Side-chain swaps in a minibinder against a myosin light chain-like protein

The target was an arthropod nonmuscle myosin essential light chain-like protein, or possibly one domain of it. Its site was built from several helices and their adjoining loops, with hydrophobic and acidic side chains both well represented.

Target sequence: MEFQEAFSLFDNRGDGKINVSQLGDVLRALGQNPTEAEVKKCCNQLRPEDRIGFDVFLPILQTVSKNRCTDTAEDFVEGLRHFDKDGSGFISSAELRHLLTTLGEKLTDDEVEQLLANQEDSQGNVNYEDFVRMVMNG

Starting minibinder, 79 residues: PSFAEAKLRRRARINRDFSEAMERIDAAAADPSSGFSPEELFRMRLEAQVQHLVRLYRFQRRVRRAERRRRRRRRRRRQ

Nothing was measured at the bench; all structures and effects on binding were predicted by a model.

The binder's first helix lay along the target's N-terminal portion, near Phe10 and the stretch from Asp25 to Thr35. Its second helix met the C-terminal portion, including target Phe76, Phe83, the loop from Leu103 to Leu107, and Val135. Each trial was made on the best design so far, the parent sequence, and compared with it.

Introducing L8H/L46M in the first trial lowered the predicted affinity. Binder Leu8 had rested against target Ala6, Phe10 and Ala29, and the more polar histidine found no lasting partner there. On the second helix, Met46 kept the leucine's contact with target Leu103 but exchanged Phe83 for Phe76 and Gly79. Lost hydrophobic packing at either position could have been responsible, and the starting design remained the parent.

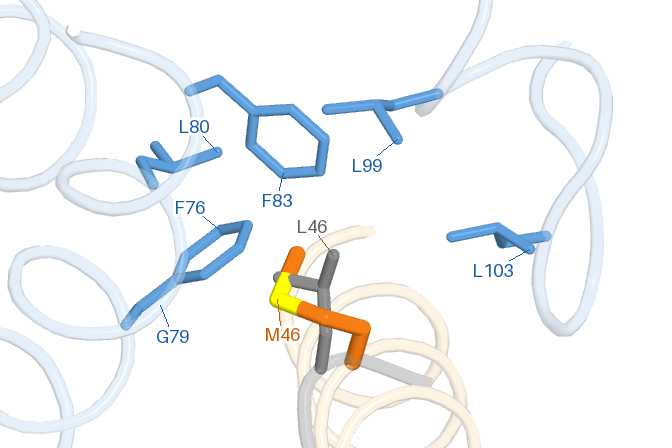
L46M near target Phe76, Gly79, Phe83 and Leu103, with the old side chain gray, the new one orange and target residues blue. Here and below, any dashes link polar atoms that lie close in one sampled model; the text counts only contacts that most of the models share.

With R16M/R61F, the binder was expected to bind less tightly. Both arginines had formed salt bridges, binder Arg16 with target Asp25 and binder Arg61 with target Glu111. The methionine retained only the packing against target Arg28, and the phenylalanine merely grazed target Gln114. Removing charges that faced acidic residues probably cost something, though the shares could not be separated. Neither swap was kept.

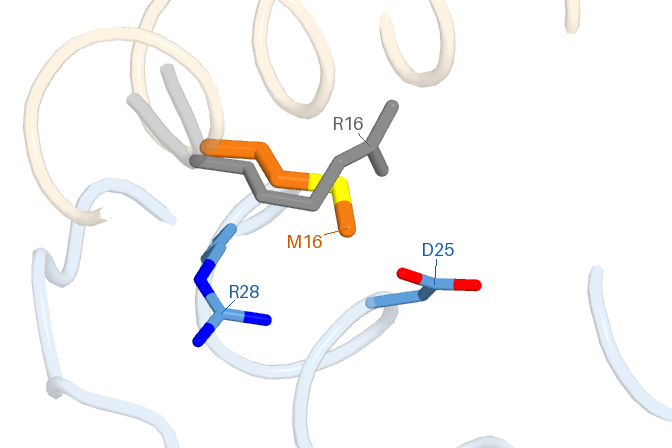
R16M beside target Asp25 and Arg28.

The Q49H/L53F variant was predicted to bind far more tightly than the parent sequence. Binder Leu53, midway along the second helix, had touched target Phe76, Val135 and Met136. Phenylalanine kept these and also reached Leu100, Leu115, Phe131 and Val132, suggesting a hydrophobic pocket that leucine had underfilled. Binder His49 packed against target Asp75 and Phe76, giving up the glutamine's hydrogen bond to the Asp75 backbone. The fuller pocket seemed the likelier explanation, but neither swap was tested alone. Both entered the parent sequence.

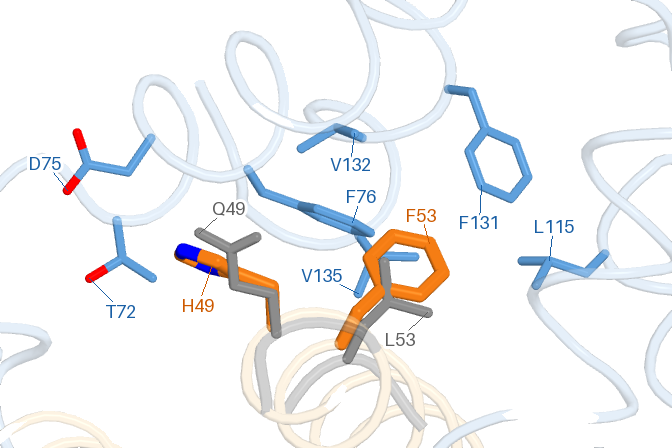
L53F and Q49H among target Asp75, Phe76, Leu115, Phe131, Val132 and Val135.

With S19V/V54T installed, the design was modelled as a superior binder. Binder Ser19 had only skimmed the target in this parent, whereas valine settled against the target loop at Asn33, Pro34 and Thr35. Binder Thr54 preserved the valine's packing on target Leu107 and added a hydrogen bond to the Glu105 backbone. Threonine has valine's branched shape plus a hydroxyl, which plausibly suited a loop offering both kinds of partner. Either swap may have supplied the gain, and both were carried forward.

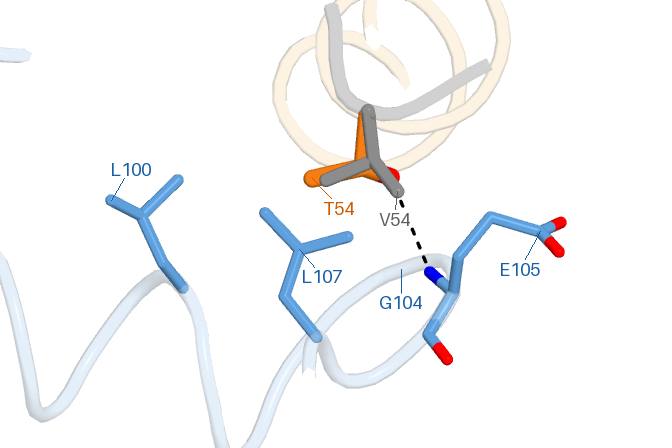
V54T beside target Leu100, Gly104, Glu105 and Leu107.

Introducing V50Y/F53Q sharply lowered the predicted affinity. Binder Val50 had sat against target Phe76 and Leu103, next to Phe53 in its pocket. The variant could not be placed reliably on the target, so its contacts could not be read. A polar amide in a hydrophobic pocket and a bulky ring in place of a compact valine were both reasonable suspects. The parent sequence stood.

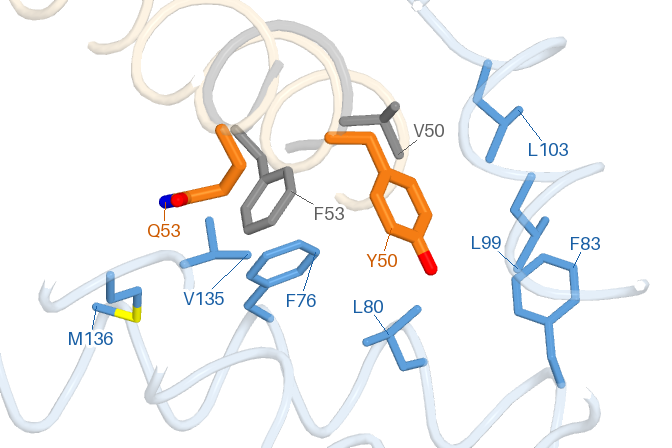
F53Q and V50Y with target Phe76, Leu80, Leu103, Val135 and Met136.

With L8M/R24K, the binder was expected to bind about as tightly as before, and the swaps were not retained. Binder Met8 kept target Ala29 and picked up Leu30 in place of Ala6 and Phe10. Unlike the earlier histidine, it stayed on this patch, presumably because it was still hydrophobic. Binder position 24 made no steady contact as either arginine or lysine.

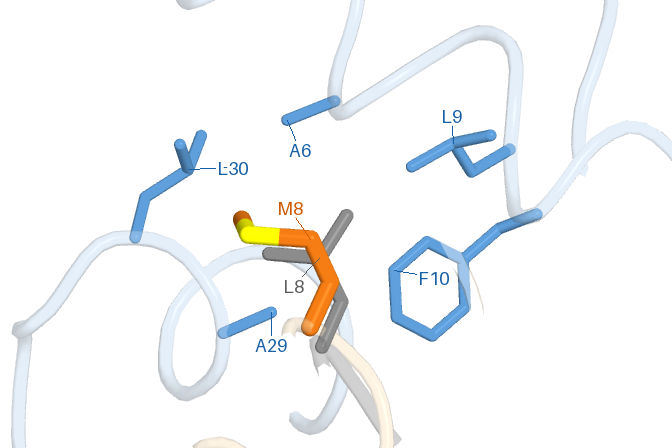
L8M near target Ala6, Phe10, Ala29 and Leu30.

The R9N/F53Y variant was computed to bind about as tightly as the parent sequence, which it did not replace. Binder Tyr53 occupied the same pocket as phenylalanine and added a hydrogen bond to the backbone of target Phe131. Binder Asn9 largely lost the arginine's packing on target Phe10. The pocket thus accommodated a hydroxyl in this pose, although a gain at one position could have masked a loss at the other.

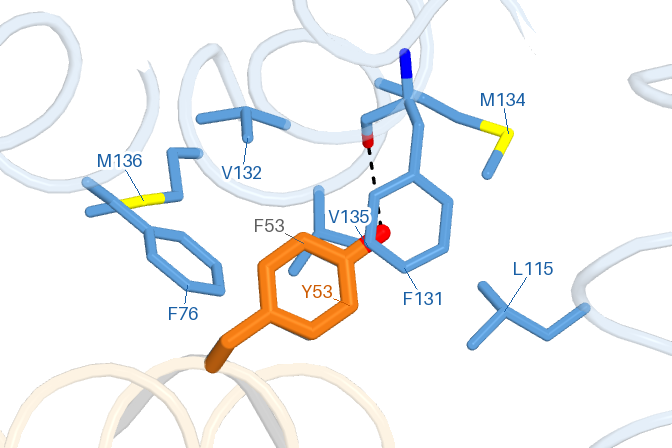
F53Y among target Phe76, Leu115, Phe131, Val132, Val135 and Met136.

With E5L/Y57P installed, the design was predicted to be a far inferior binder and was dropped. Binder Leu5 kept the glutamate's contact with target Leu9 and added Phe10. Binder Tyr57, however, had covered target Leu107, Leu115 and Val135, and proline held none of them. Proline also lacks the amide hydrogen needed for helical hydrogen bonding, so it probably disturbed the second helix as well as removing a broad packing surface.

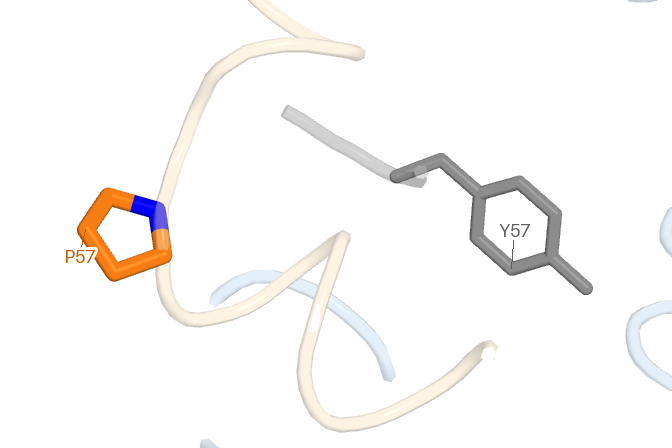
Y57P, with the old binder laid onto the new pose and no target residue near enough to draw.

Introducing E47Y/Q60S left the predicted affinity about the same, and the parent unchanged. Binder Tyr47 lay against target Leu103 and Gly104, where the glutamate had hydrogen-bonded to the Gly104 backbone. The short Ser60 lost the glutamine's contact with target Val135, while binder Arg55 gained a salt bridge to target Glu105. The original interactions appeared either dispensable or readily compensated.

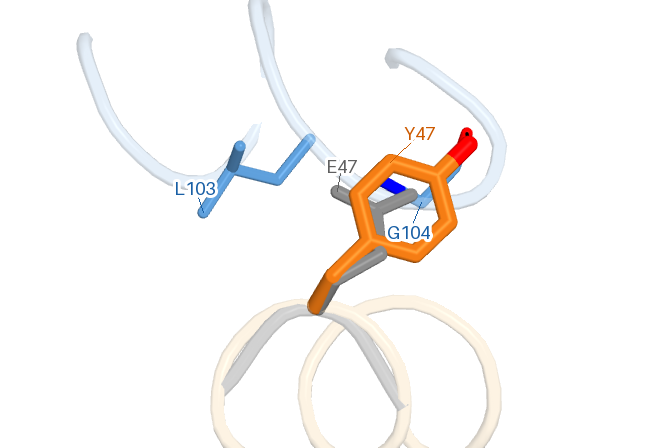
E47Y beside target Leu103 and Gly104.

With E23K/R58F, the binder was expected to bind far less tightly. Binder Arg58 had formed salt bridges with target Glu105 and Glu111. Phenylalanine shifted toward Glu111, Gln114 and Leu115 and could offer the acids no countercharge. On the first helix, Lys23 lost the glutamate's contact with target Thr35. The broken salt bridges looked like the main cause, though the charge reversal may have contributed. Both swaps were discarded.

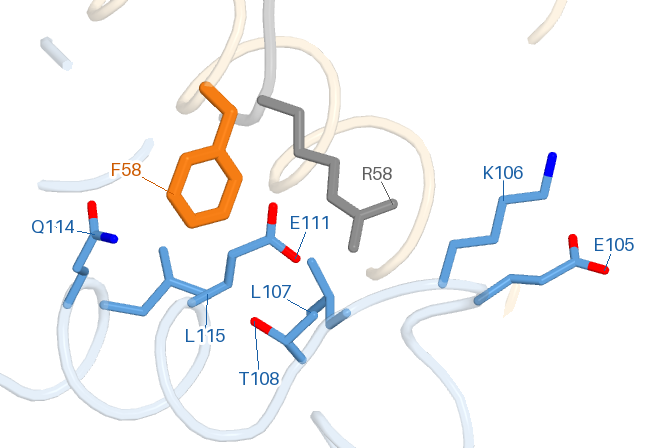
R58F near target Glu105, Leu107, Glu111, Gln114 and Leu115.

The S2W/F53Y variant was predicted to bind far less tightly than the parent sequence and was set aside. The binder shifted, and its Tyr53 left target Phe76, Leu100 and Phe131 to lie against Leu115, Met134, Val135 and Gly138. Binder Ser2, in the N-terminal loop, had only brushed target Leu9, and tryptophan made no steady contact. Since Tyr53 had been tolerated alongside R9N, its hydroxyl alone was an insufficient explanation, and the contacts did not reveal why this pair moved the binder.

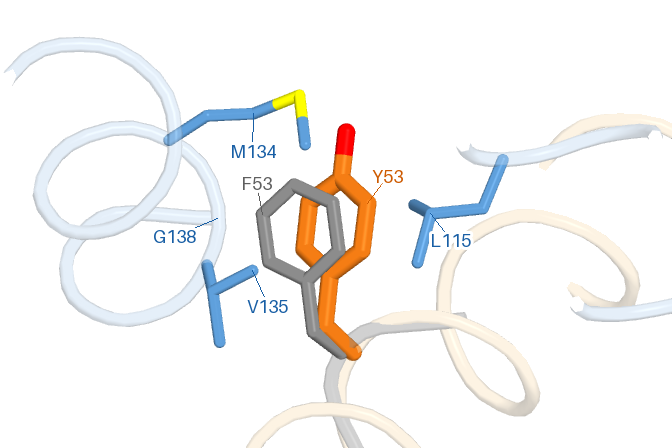
F53Y with target Leu115, Met134, Val135 and Gly138, the old binder laid onto the new pose.

With A12L/T54G installed, the design was modelled as a roughly equivalent binder and was not adopted. Binder Leu12 kept the alanine's contacts with target Asp25 and Ala29 but lost Arg28. Binder Gly54 gave up the hydrogen bond to target Glu105 and most of the packing on that loop. New contacts elsewhere, including binder Tyr57 bonding to target Gln114, may have compensated. In this combination, at least, the threonine was not essential.

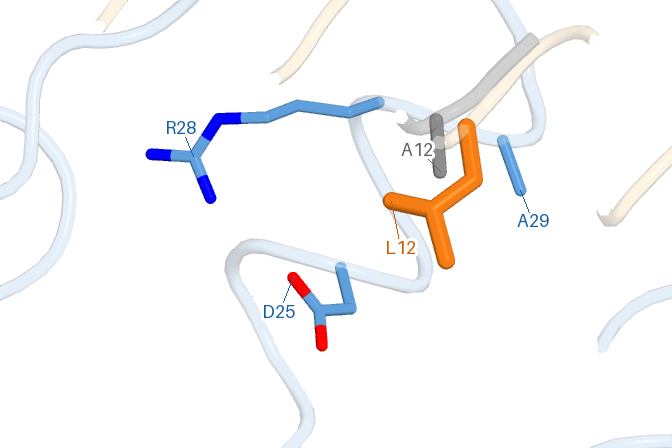
A12L beside target Asp25, Arg28 and Ala29.

Introducing R16K/Q60Y roughly preserved the predicted affinity. Binder Lys16 leaned on target Arg28 instead of pairing with Asp25 as the arginine had. Binder Tyr60 exchanged the glutamine's hydrogen bond to the target Val135 backbone for packing on Gly138. As with Q60S, losing that bond carried no evident net cost. The parent sequence stayed.

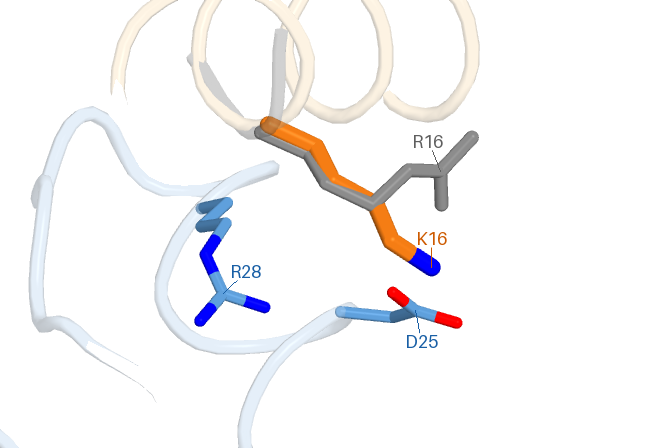
R16K beside target Asp25 and Arg28.

With V50Y/R58I, the binder was expected to bind much more weakly, and neither swap was kept. Binder Tyr50 reached target Leu80 and Leu99 in addition to Phe76 and Leu103, but binder His49 came off target Phe76 and binder Glu47 lost its hydrogen bond, hinting at crowding. Binder Ile58 still packed on target Glu105 and Leu107 but could not form the arginine's salt bridges. Both positions had figured in earlier large losses, always with a second swap, so neither could be blamed alone.

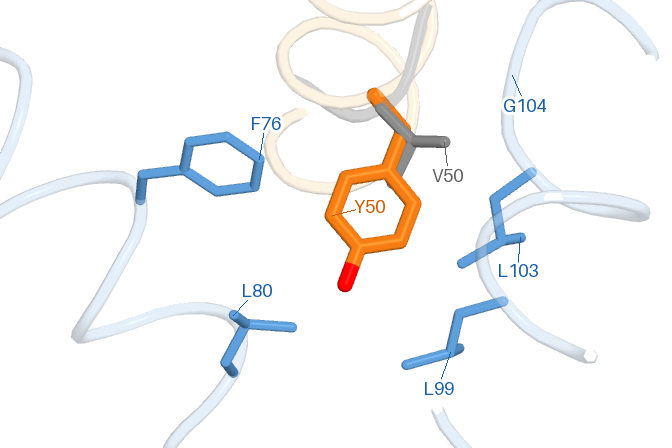
V50Y among target Phe76, Leu80, Leu99 and Leu103.

The V19H/E23N variant was computed to bind about as tightly as the parent sequence and went no further. Binder His19 lay against target Arg28, leaving the Asn33 to Thr35 loop that valine had covered. Binder Asn23 lost target Thr35 and only grazed Glu36. Packing from these positions onto that loop therefore seemed replaceable.

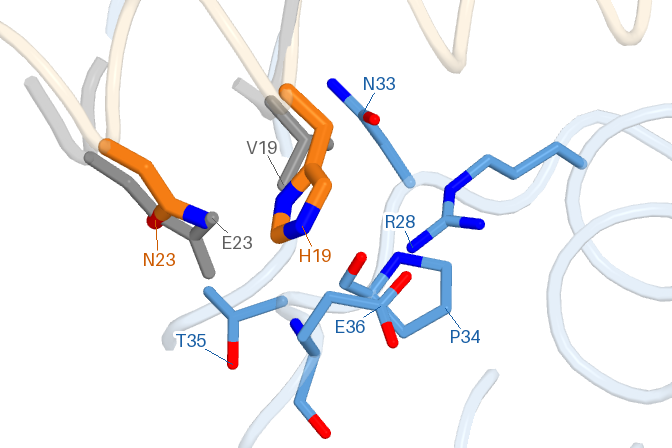
V19H and E23N near target Arg28, Asn33, Pro34, Thr35 and Glu36.

With E5W/R11K installed, the design was predicted to be a comparable binder, so the parent held. Binder Trp5 spread over target Leu9 and Phe10, where glutamate had met only Leu9. Binder Lys11 lost the arginine's hydrogen bond to the backbone of target Ala29. These first-helix changes may have cancelled, or both may have mattered little.

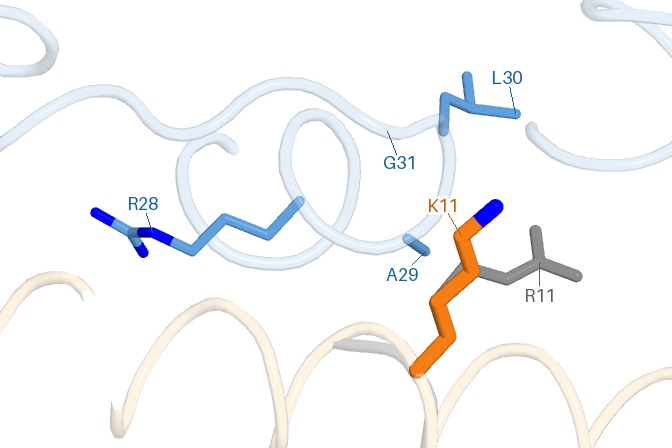
R11K near target Arg28, Ala29, Leu30 and Gly31.

Introducing R16K/F18Q made little difference to the predicted affinity, and the pair was left out. Binder Lys16 again traded the salt bridge with target Asp25 for packing on Arg28. Binder Gln18 scarcely reached target Thr72, on which the phenylalanine had rested. An aromatic ring against a small polar residue had perhaps contributed little to begin with.

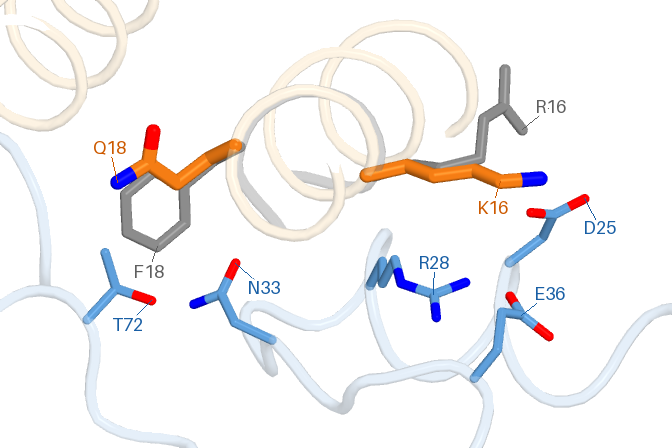
R16K and F18Q with target Asp25, Arg28 and Thr72.

With A4L/R16K, the binder was expected to bind about as tightly as its parent, which again stood. Binder Leu4 reached target Met1, Glu5 and Leu9, where alanine had hardly touched Leu9. This time binder Lys16 kept the salt bridge to target Asp25. Even with that bridge intact, extra packing at the target's N-terminus brought no apparent benefit.

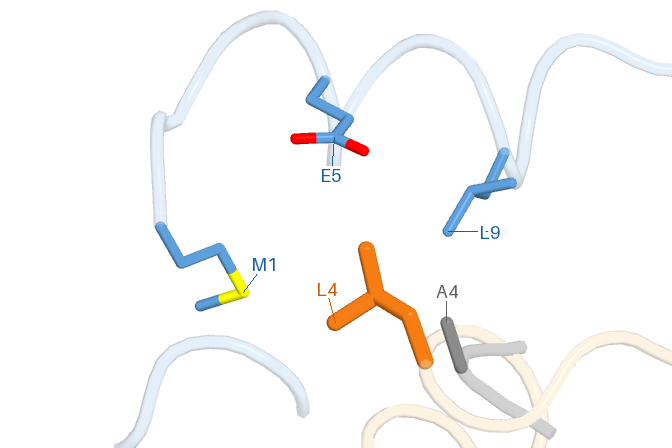
A4L beside target Met1, Glu5 and Leu9.

The best design overall came from the fourth trial and carried S19V/Q49H/L53F/V54T. It was predicted to bind far better than the starting design, with a confidently modelled interface.

Final sequence: PSFAEAKLRRRARINRDFVEAMERIDAAAADPSSGFSPEELFRMRLEAHVQHFTRLYRFQRRVRRAERRRRRRRRRRRQ

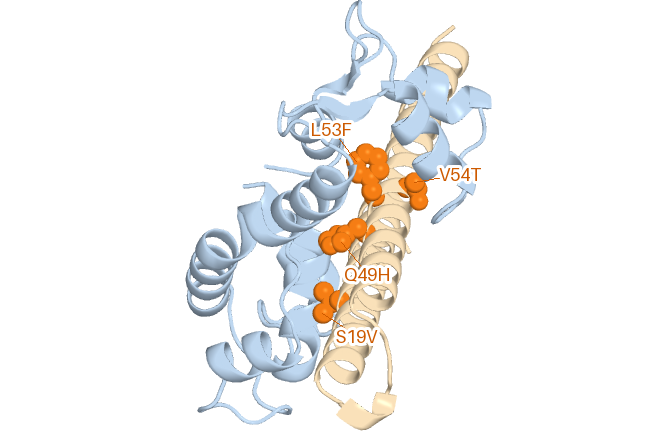
The whole final complex, with the target pale blue, the binder pale orange and the side chains that differ from the start as orange spheres.

The predictions favored a binder anchored by its second helix. At binder position 53 they favored phenylalanine, filling the pocket lined by target Phe76, Leu100, Phe131, Val132, Val135 and Met136, in company with binder His49. Tyrosine at 53 was tolerated in one pairing but not in another. Around that anchor, the preferred binder had a compact hydrophobic residue at 50, a broad ring such as tyrosine at 57, and arginines at 58 and 61 facing the acidic patch of target Glu105 and Glu111. Binder Val19 and Thr54 helped as a pair, though each could be replaced in other combinations. The first helix was more forgiving, with an apparent preference for a hydrophobic residue at 8 and a positive charge at 16, and no evident reward for larger side chains at 4, 5 or 12.

Because the swaps came in pairs, these assignments remained inferences. On that footing, the predictions argued against a polar amide at binder position 53, a bulky ring at 50, proline at 57, and an uncharged side chain in place of Arg58.